The target is a type II toxin-antitoxin system HicA family toxin from Exiguobacterium.

Target sequence: MKVSHTLKSTEREKLEIVAGLLQQAGYRAGKIDGQTGIHIVRLSREHVSSEQGERDRIQRIIEHFGIEGWAATFS

Starting minibinder sequence: MSAEEAFLVKMKNAIRTIRYLRRRGASPRQIGEALADLFGDFSDKELERAKKILIKVLGEFGKRVFENILKALFGEDNAEAKYEFLALQ

The predicted pose of the binder on its target:
């Protein structure tokens, strides 16, 4: 099972840090794309064994860093 | 990338994360919980080395963050014993 996360924040540095941590955990990270006031990064990973476990892990990251937007797509 | 280079990159990212979250008012416990997964596959030698680096760079705050990383990885009951065991490595 594969997952794609889209994270949004008003703070570019927040996304840079989270993307770096997740890359070290084996995620692929896209470029941080920015429009006025909002920055976006996509992070993907293969071989997810549990949808709920993956959501729980990313939810904790969202909470620790105060990420303003999050969407996950599983395939 | 060599194992040494990968370790150093992980430690640089950890220090940047600690400094960022500290500026935002996060406690050592909150930071340790945020970082624990990064350390989950470290050997005992890598954990001892990480302990020394965090204390050297961040002082007492780095020590407290490291203690909370161990709590998140091993549970509160085991973390103190693990911390002291690493000193013997």
């Amino acid at each position: 099972m594969k997952v794609s996360h889209t994270l949004k924040s008003t703070e570019r540095e927040k996304l840079e840090i989270v993307a770096g941590l997740l890359q070290q955990a084996g995620y692929r990270a896209g470029k941080i794309d920015g429009q006025t006031g909002i920055h976006i990064v996509r992070l993907s990973r293969e071989h997810v064994s549990s949808e709920q476990g993956e959501r729980d892990r990313i939810q904790r990251i969202i909470e620790h860093f105060g990420i303003e937007g999050w969407a996950a797509t599983f395939s | 990338m060599s194992a040494e280079e990968a370790f150093l990159v992980k430690m640089k990212n950890a220090i940047r994360t600690i400094r960022y979250l500290r500026r935002r008012g996060a406690s050592p416990r909150q930071i340790g919980e945020a970082l624990a997964d990064l350390f989950g596959d470290f050997s005992d030698k890598e954990l001892e080395r990480a302990k020394k680096i965090l204390i050297k760079v961040l002082g007492e705050f780095g020590k407290r963050v490291f203690e909370n990383i161990l709590k998140a990885l091993f549970g509160e009951d085991n973390a103190e014993a693990k911390y002291e065991f690493l000193a013997l490595q």

All structures and outcomes are computed, so statements about binding describe the quality of a predicted interface and rest on no experiment.

The first mutant changes tyrosine 20 to glutamine and alanine 34 to threonine in the starting binder, which serves as the initial reference. Tyr20, in helix 1, hydrogen-bonds to target Glu11 and lies against Glu13, Lys14 and Ile17, while Ala34, in helix 2, rests on target His64. The mutant ranks far lower than the reference. It has no reliably modelled binding mode. Loss of the aromatic ring or crowding by threonine could be responsible.

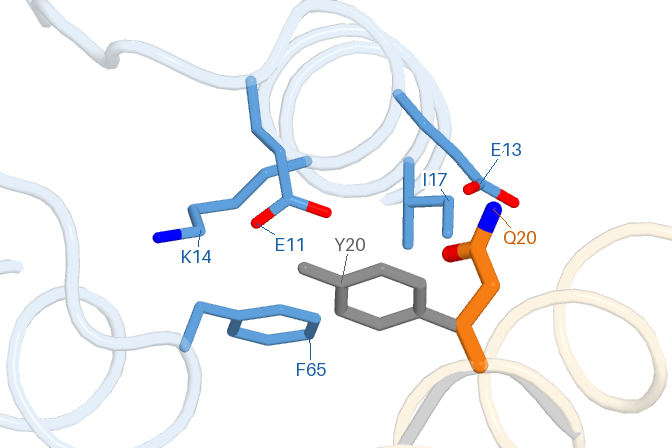
Tyrosine 20 to glutamine, overlaid on the reference pose, with the old side chain in gray, the new one in orange and target Glu11, Glu13, Lys14, Ile17 and Phe65 in blue. Here and below, any dashes link polar atoms that lie close in one sampled model; the description keeps to bonds found in a majority of the models.

The second mutant converts aspartate 37 to histidine in helix 2, where Asp37 only grazes target Arg57. It scores below the reference. Its placement on the target is uncertain, but the lost negative charge may have complemented the arginine even without close contact.

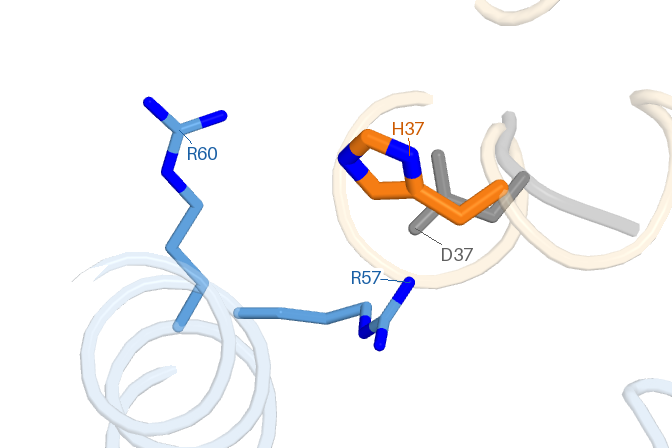
Aspartate 37 to histidine, with target Arg57 and Arg60.

The third mutant combines arginine 24 to tyrosine with glutamate 33 to leucine. Arg24, in helix 1, forms a salt bridge with target Glu11, and Glu33, in helix 2, brushes target His64. Predicted affinity falls sharply. No dependable complex emerges. Tyrosine cannot maintain the salt bridge, which is a plausible cause, although the leucine may contribute.

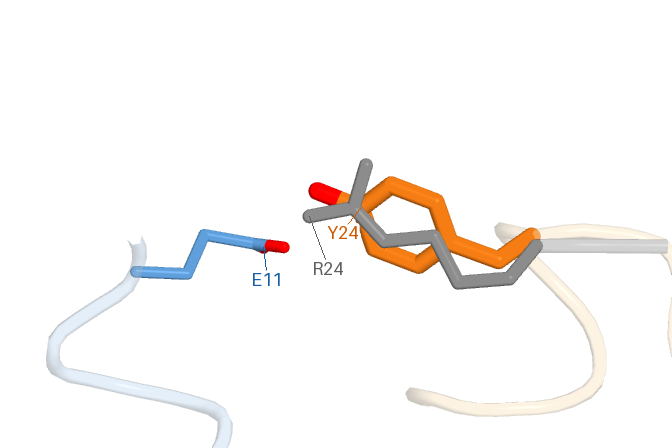
Arginine 24 to tyrosine, overlaid on the reference pose, with target Glu11.

Arginine 24 to tyrosine is next paired with leucine 38 to asparagine, altering both the partner of target Glu11 and a helix 2 residue that leans on target Gln24. The pair is computed to be strongly unfavorable. The binder cannot be placed with confidence. A positive charge and a nonpolar side chain are removed together, and either loss could matter.

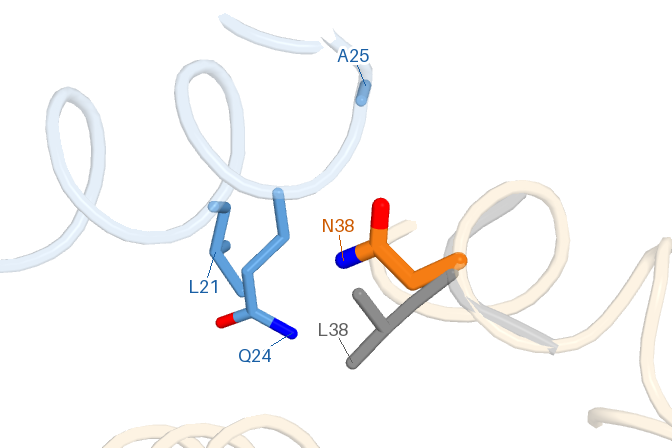
Leucine 38 to asparagine, overlaid on the reference pose, with target Leu21, Gln24 and Ala25.

The fifth mutant reverses two charges, arginine 24 to glutamate and glutamate 33 to arginine. The original residues pair with target Glu11 and lightly touch target His64, respectively. This mutant scores far below the reference. Its contacts are unresolved; repulsion between binder Glu24 and target Glu11 is a reasonable guess, but the two mutations cannot be separated.

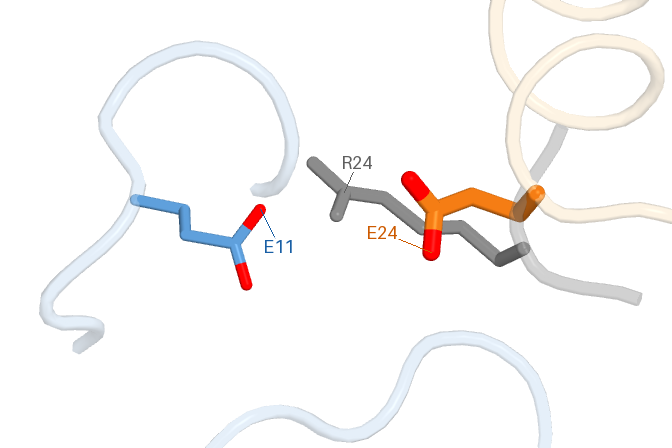
Arginine 24 to glutamate, with target Glu11.

The sixth mutant carries only alanine 34 to serine, at the point where helix 2 meets target His64. The mutation is predicted to be very harmful. No reliable binding mode remains. Serine adds just a hydroxyl group, which suggests that this position has little tolerance for extra size or polarity.

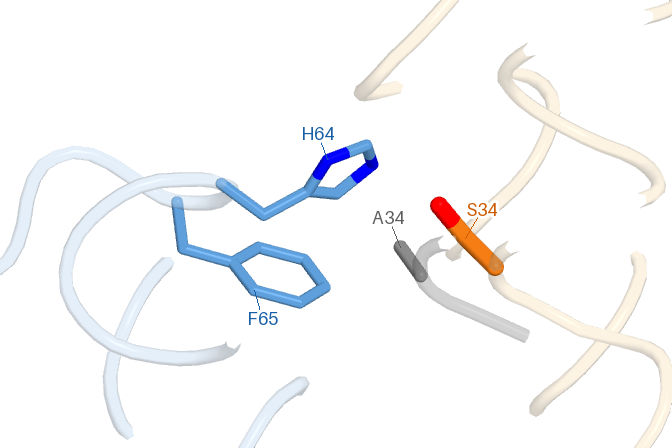
Alanine 34 to serine, with target His64 and Phe65.

The seventh mutant changes arginine 24 to lysine, again at the salt bridge to target Glu11. It ranks higher and becomes the reference. Lys24 keeps the bridge, consistent with a preference for positive charge that neither tyrosine nor glutamate meets. The contacts do not explain the advantage of lysine over arginine.

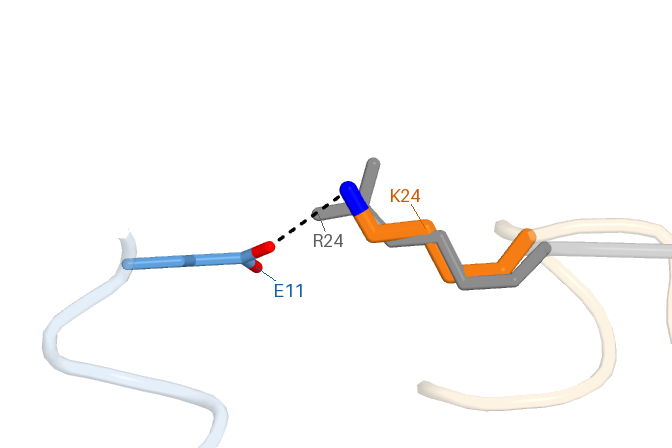
Arginine 24 to lysine, with target Glu11.

On the Lys24 background, the eighth mutant adds alanine 26 to lysine in a loop and aspartate 44 to proline in helix 3. Neither original residue has a persistent contact with the target. Predicted affinity rises, and both mutations pass into the reference. Lys26 makes marginal contact with target Glu63 and His64, while Pro44 still has no consistent partner. Attraction to Glu63 may help, as may local stiffening by proline, but neither mutation can be credited alone.

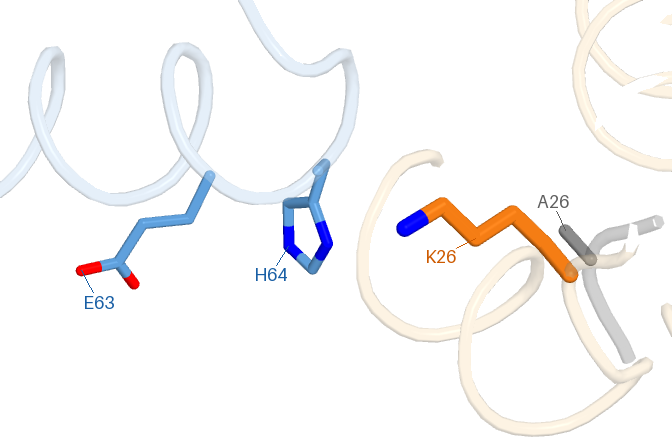
Alanine 26 to lysine, with target Glu63 and His64.

The ninth mutant joins threonine 17 to leucine with aspartate 37 to glutamine. Thr17, in helix 1, sits against target Ile17 and Phe65, and Asp37 skims target Arg57. The combination ranks far lower. Its position on the target is poorly defined. Leucine may be too large for the space that threonine occupies, although removing the Asp37 charge could also carry a cost, as the histidine mutant suggests.

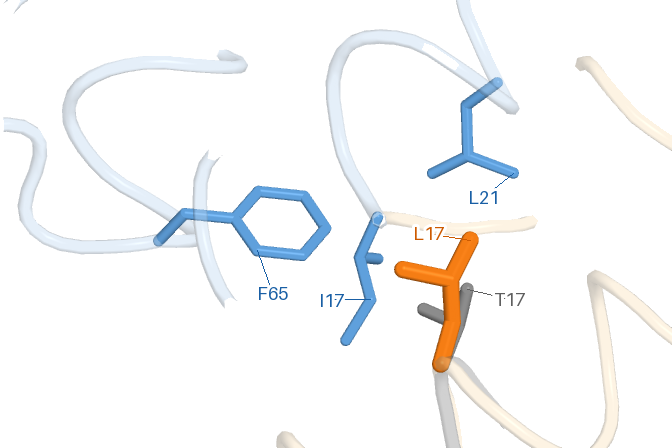
Threonine 17 to leucine, overlaid on the reference pose, with target Ile17, Leu21 and Phe65.

The tenth mutant changes leucine 21 to tyrosine in binder helix 1, where the leucine contacts target Phe65. The change is computed to be highly unfavorable. No trustworthy arrangement of the two chains is found. A longer, rigid side chain with a polar tip probably fits this nonpolar contact poorly.

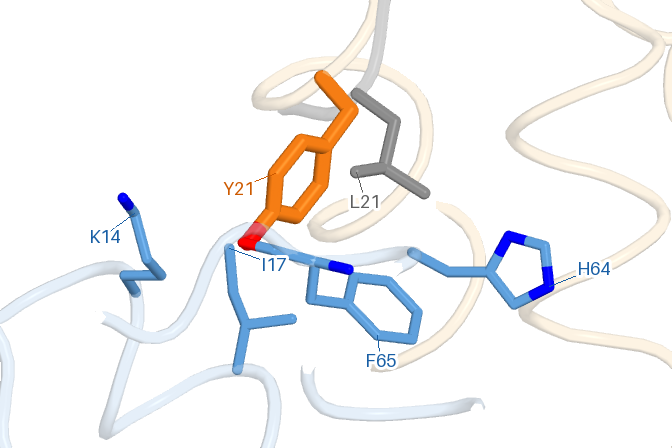
Binder leucine 21 to tyrosine, with target Lys14, Ile17, His64 and Phe65.

Threonine 17 to lysine follows as a single mutation, replacing the small residue that meets target Ile17 and Phe65. Predicted affinity falls steeply. The new contacts cannot be assigned, but a long, charged side chain is likely a poor match for two hydrophobic neighbors. Excess size would fit both this mutant and the one containing Leu17.

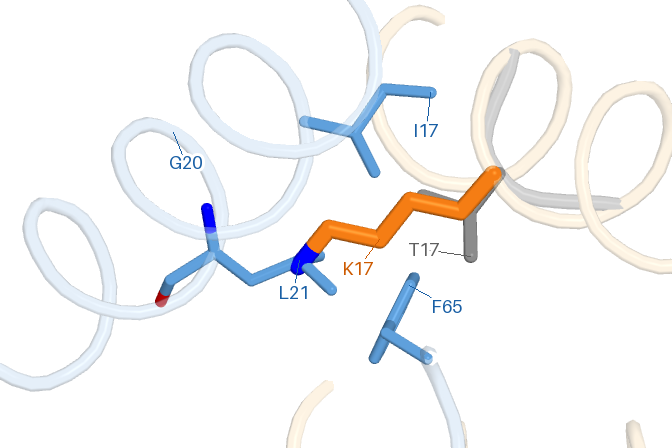
Threonine 17 to lysine, overlaid on the reference pose, with target Ile17, Gly20, Leu21 and Phe65.

The twelfth mutant converts tyrosine 20 to histidine. In the current reference, Tyr20 hydrogen-bonds to target Glu11 and nestles among Glu11, Glu13, Lys14, Ile17 and Phe65. The mutant scores far below the reference. Its binding mode is uncertain. Although histidine is aromatic and can form hydrogen bonds, its smaller, more polar ring probably cannot cover the same surface while reaching Glu11.

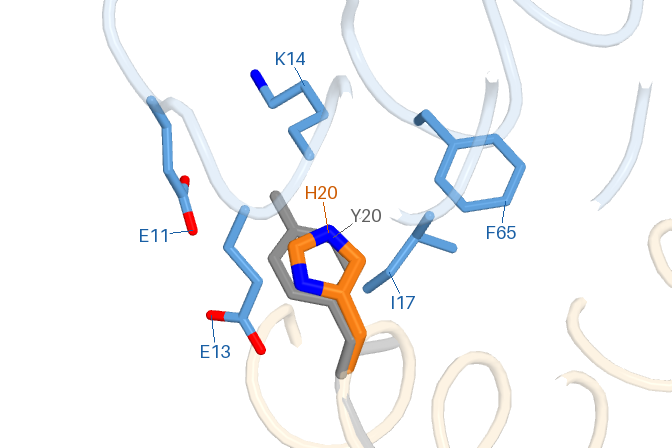
Tyrosine 20 to histidine, overlaid on the reference pose, with target Glu11, Glu13, Lys14, Ile17 and Phe65.

Tyrosine 20 to leucine replaces the same ring, with its broad packing and its hydrogen bond to target Glu11. This mutation is predicted to be severely harmful. Again the complex is not reliably modelled. Hydrophobicity alone appears insufficient: like histidine and glutamine, leucine lacks the combination of a large flat surface and a terminal hydroxyl.

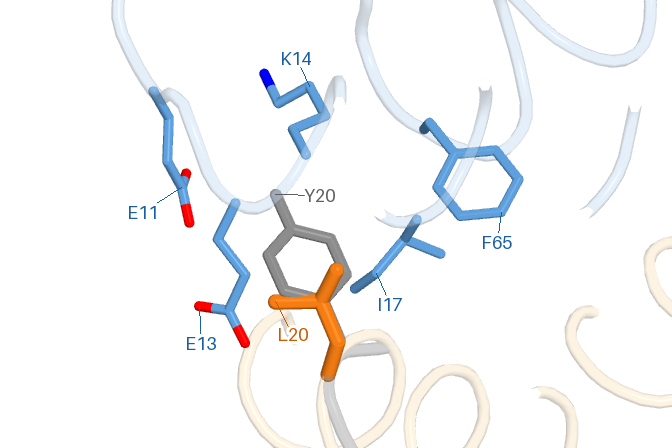
Tyrosine 20 to leucine, overlaid on the reference pose, with target Glu11, Glu13, Lys14, Ile17 and Phe65.

The fourteenth mutant changes arginine 16 to glutamine in helix 1. Arg16 forms a salt bridge with target Glu16 and lies along target Ile17. The mutant ranks much lower. Gln16 loses the bridge and retains only a glancing contact with Ile17, suggesting that both the charge and the length of arginine are useful here.

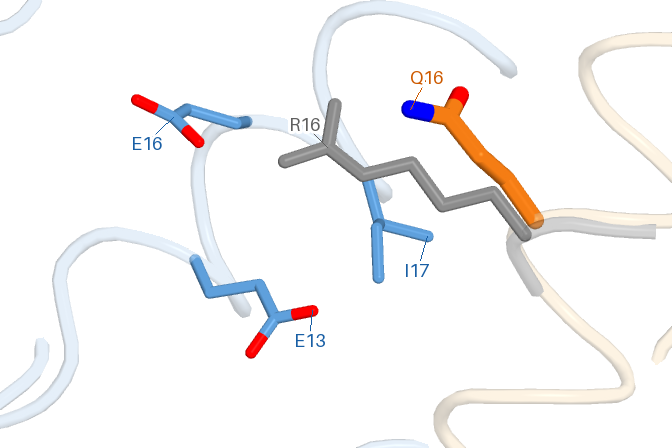
Arginine 16 to glutamine, with target Glu13, Glu16 and Ile17.

Two turns along the same helix, arginine 23 to asparagine replaces a residue that is salt-bridged to target Glu13. Predicted affinity falls, though less than with Gln16. Asn23 makes no lasting contact with the target, presumably because it is short and uncharged.

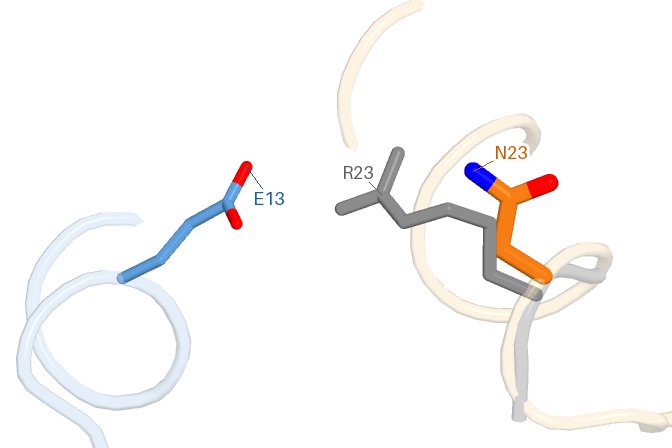
Arginine 23 to asparagine, with target Glu13.

The sixteenth mutant changes arginine 23 to histidine at that same ion pair with target Glu13. It is computed to be unfavorable. His23 likewise has no stable partner on the target. Histidine is mostly uncharged at neutral pH, so both replacements point to a preference for a long, cationic side chain.

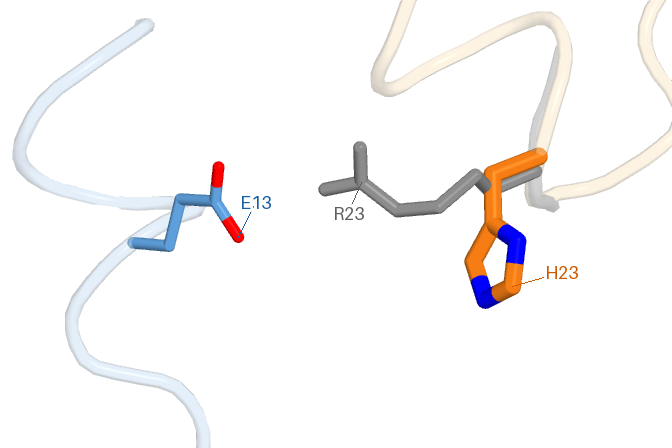
Arginine 23 to histidine, with target Glu13.

The seventeenth mutant converts asparagine 13 to leucine in helix 1, where Asn13 rests against target Gln24 and hydrogen-bonds to it. It scores far above the reference and takes its place. Leu13 gives up the hydrogen bond and settles against target Gly20 and Leu21, while binder Arg16 gains a salt bridge to target Glu13. Having no side chain, glycine leaves room on the target helix, and leucine probably fills it, burying nonpolar surface that outweighs the lost polar contact. The added bridge may also contribute.

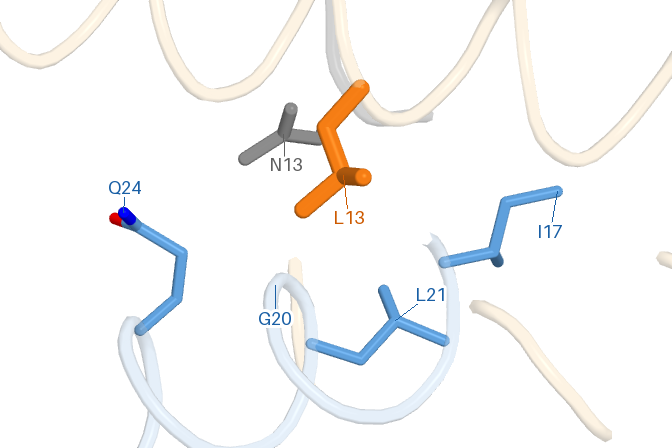
Asparagine 13 to leucine, with target Ile17, Gly20, Leu21 and Gln24.

With Leu13 in place, alanine 34 to histidine replaces the methyl group that abuts target His64. The mutation is predicted to be strongly harmful. His34 still contacts His64, and binder Leu21 and Lys26 now press against that residue too, but binder Leu38 loses its contact with target Leu21. The larger ring may shift helix 2 on the target. Together with the serine result, this suggests a need for a small nonpolar residue.

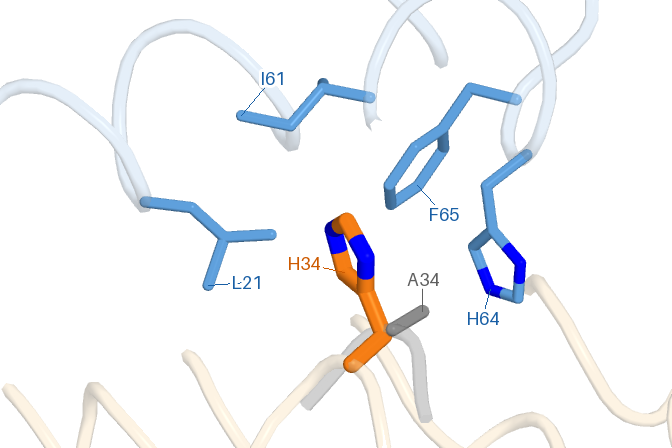
Alanine 34 to histidine, with target Leu21, Ile61, His64 and Phe65.

The nineteenth mutant changes leucine 38 to phenylalanine, where the leucine lies against target Leu21 and Gln24. Predicted affinity is essentially unchanged, and the reference keeps Leu38. Phe38 touches the same two residues, so the site seems to accommodate a larger hydrophobic group without benefiting from it.

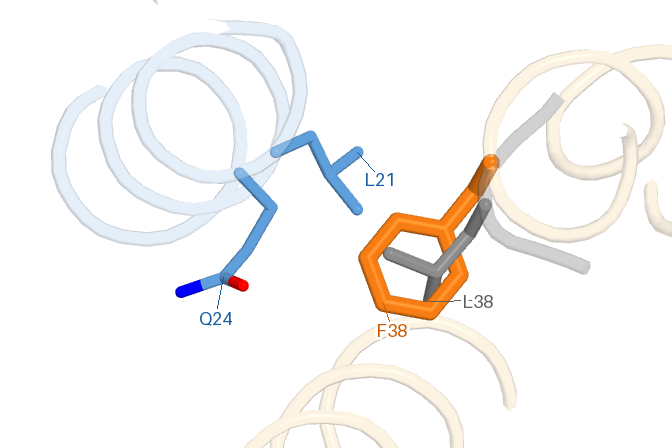
Leucine 38 to phenylalanine, with target Leu21 and Gln24.

The best design overall is the seventeenth mutant, which carries asparagine 13 to leucine, arginine 24 to lysine, alanine 26 to lysine and aspartate 44 to proline. It ranks far higher than the starting binder, and its interface is predicted with confidence.

Final sequence: MSAEEAFLVKMKLAIRTIRYLRRKGKSPRQIGEALADLFGDFSPKELERAKKILIKVLGEFGKRVFENILKALFGEDNAEAKYEFLALQ

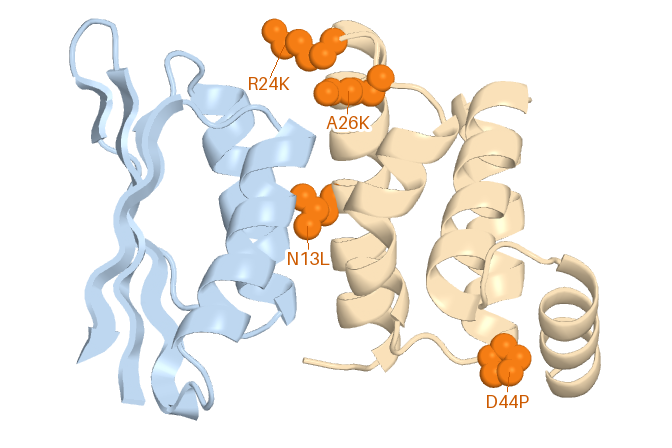
The final complex, with the target in pale blue, the binder in pale orange and the side chains that differ from the start as orange spheres.

The predictions favor a binder whose first helix covers the nonpolar patch formed by target Ile17, Gly20, Leu21 and Phe65 while offering positive charges to the neighboring glutamates. On the binder, the preferred packing residues are a hydrophobic leucine at 13, a compact threonine at 17, leucine at 21 and tyrosine at 20, whose ring packs broadly and whose hydroxyl can reach target Glu11. Long basic side chains are favored around them: Arg16 for target Glu13 and Glu16, Arg23 for target Glu13 and Lys24 for target Glu11. Binder Lys10 also contacts target Gln24 but is not varied. In helix 2, the predictions favor alanine at 34 against target His64 and accept either leucine or phenylalanine at 38. Binder Lys26 and Pro44 are supported only as a pair.

The changes to avoid, as modelled, are neutral replacements for the binder's salt-bridging residues, smaller substitutes for Tyr20, a long charged residue at 17, tyrosine at 21, histidine in place of Asp37, and added bulk or polarity at 34.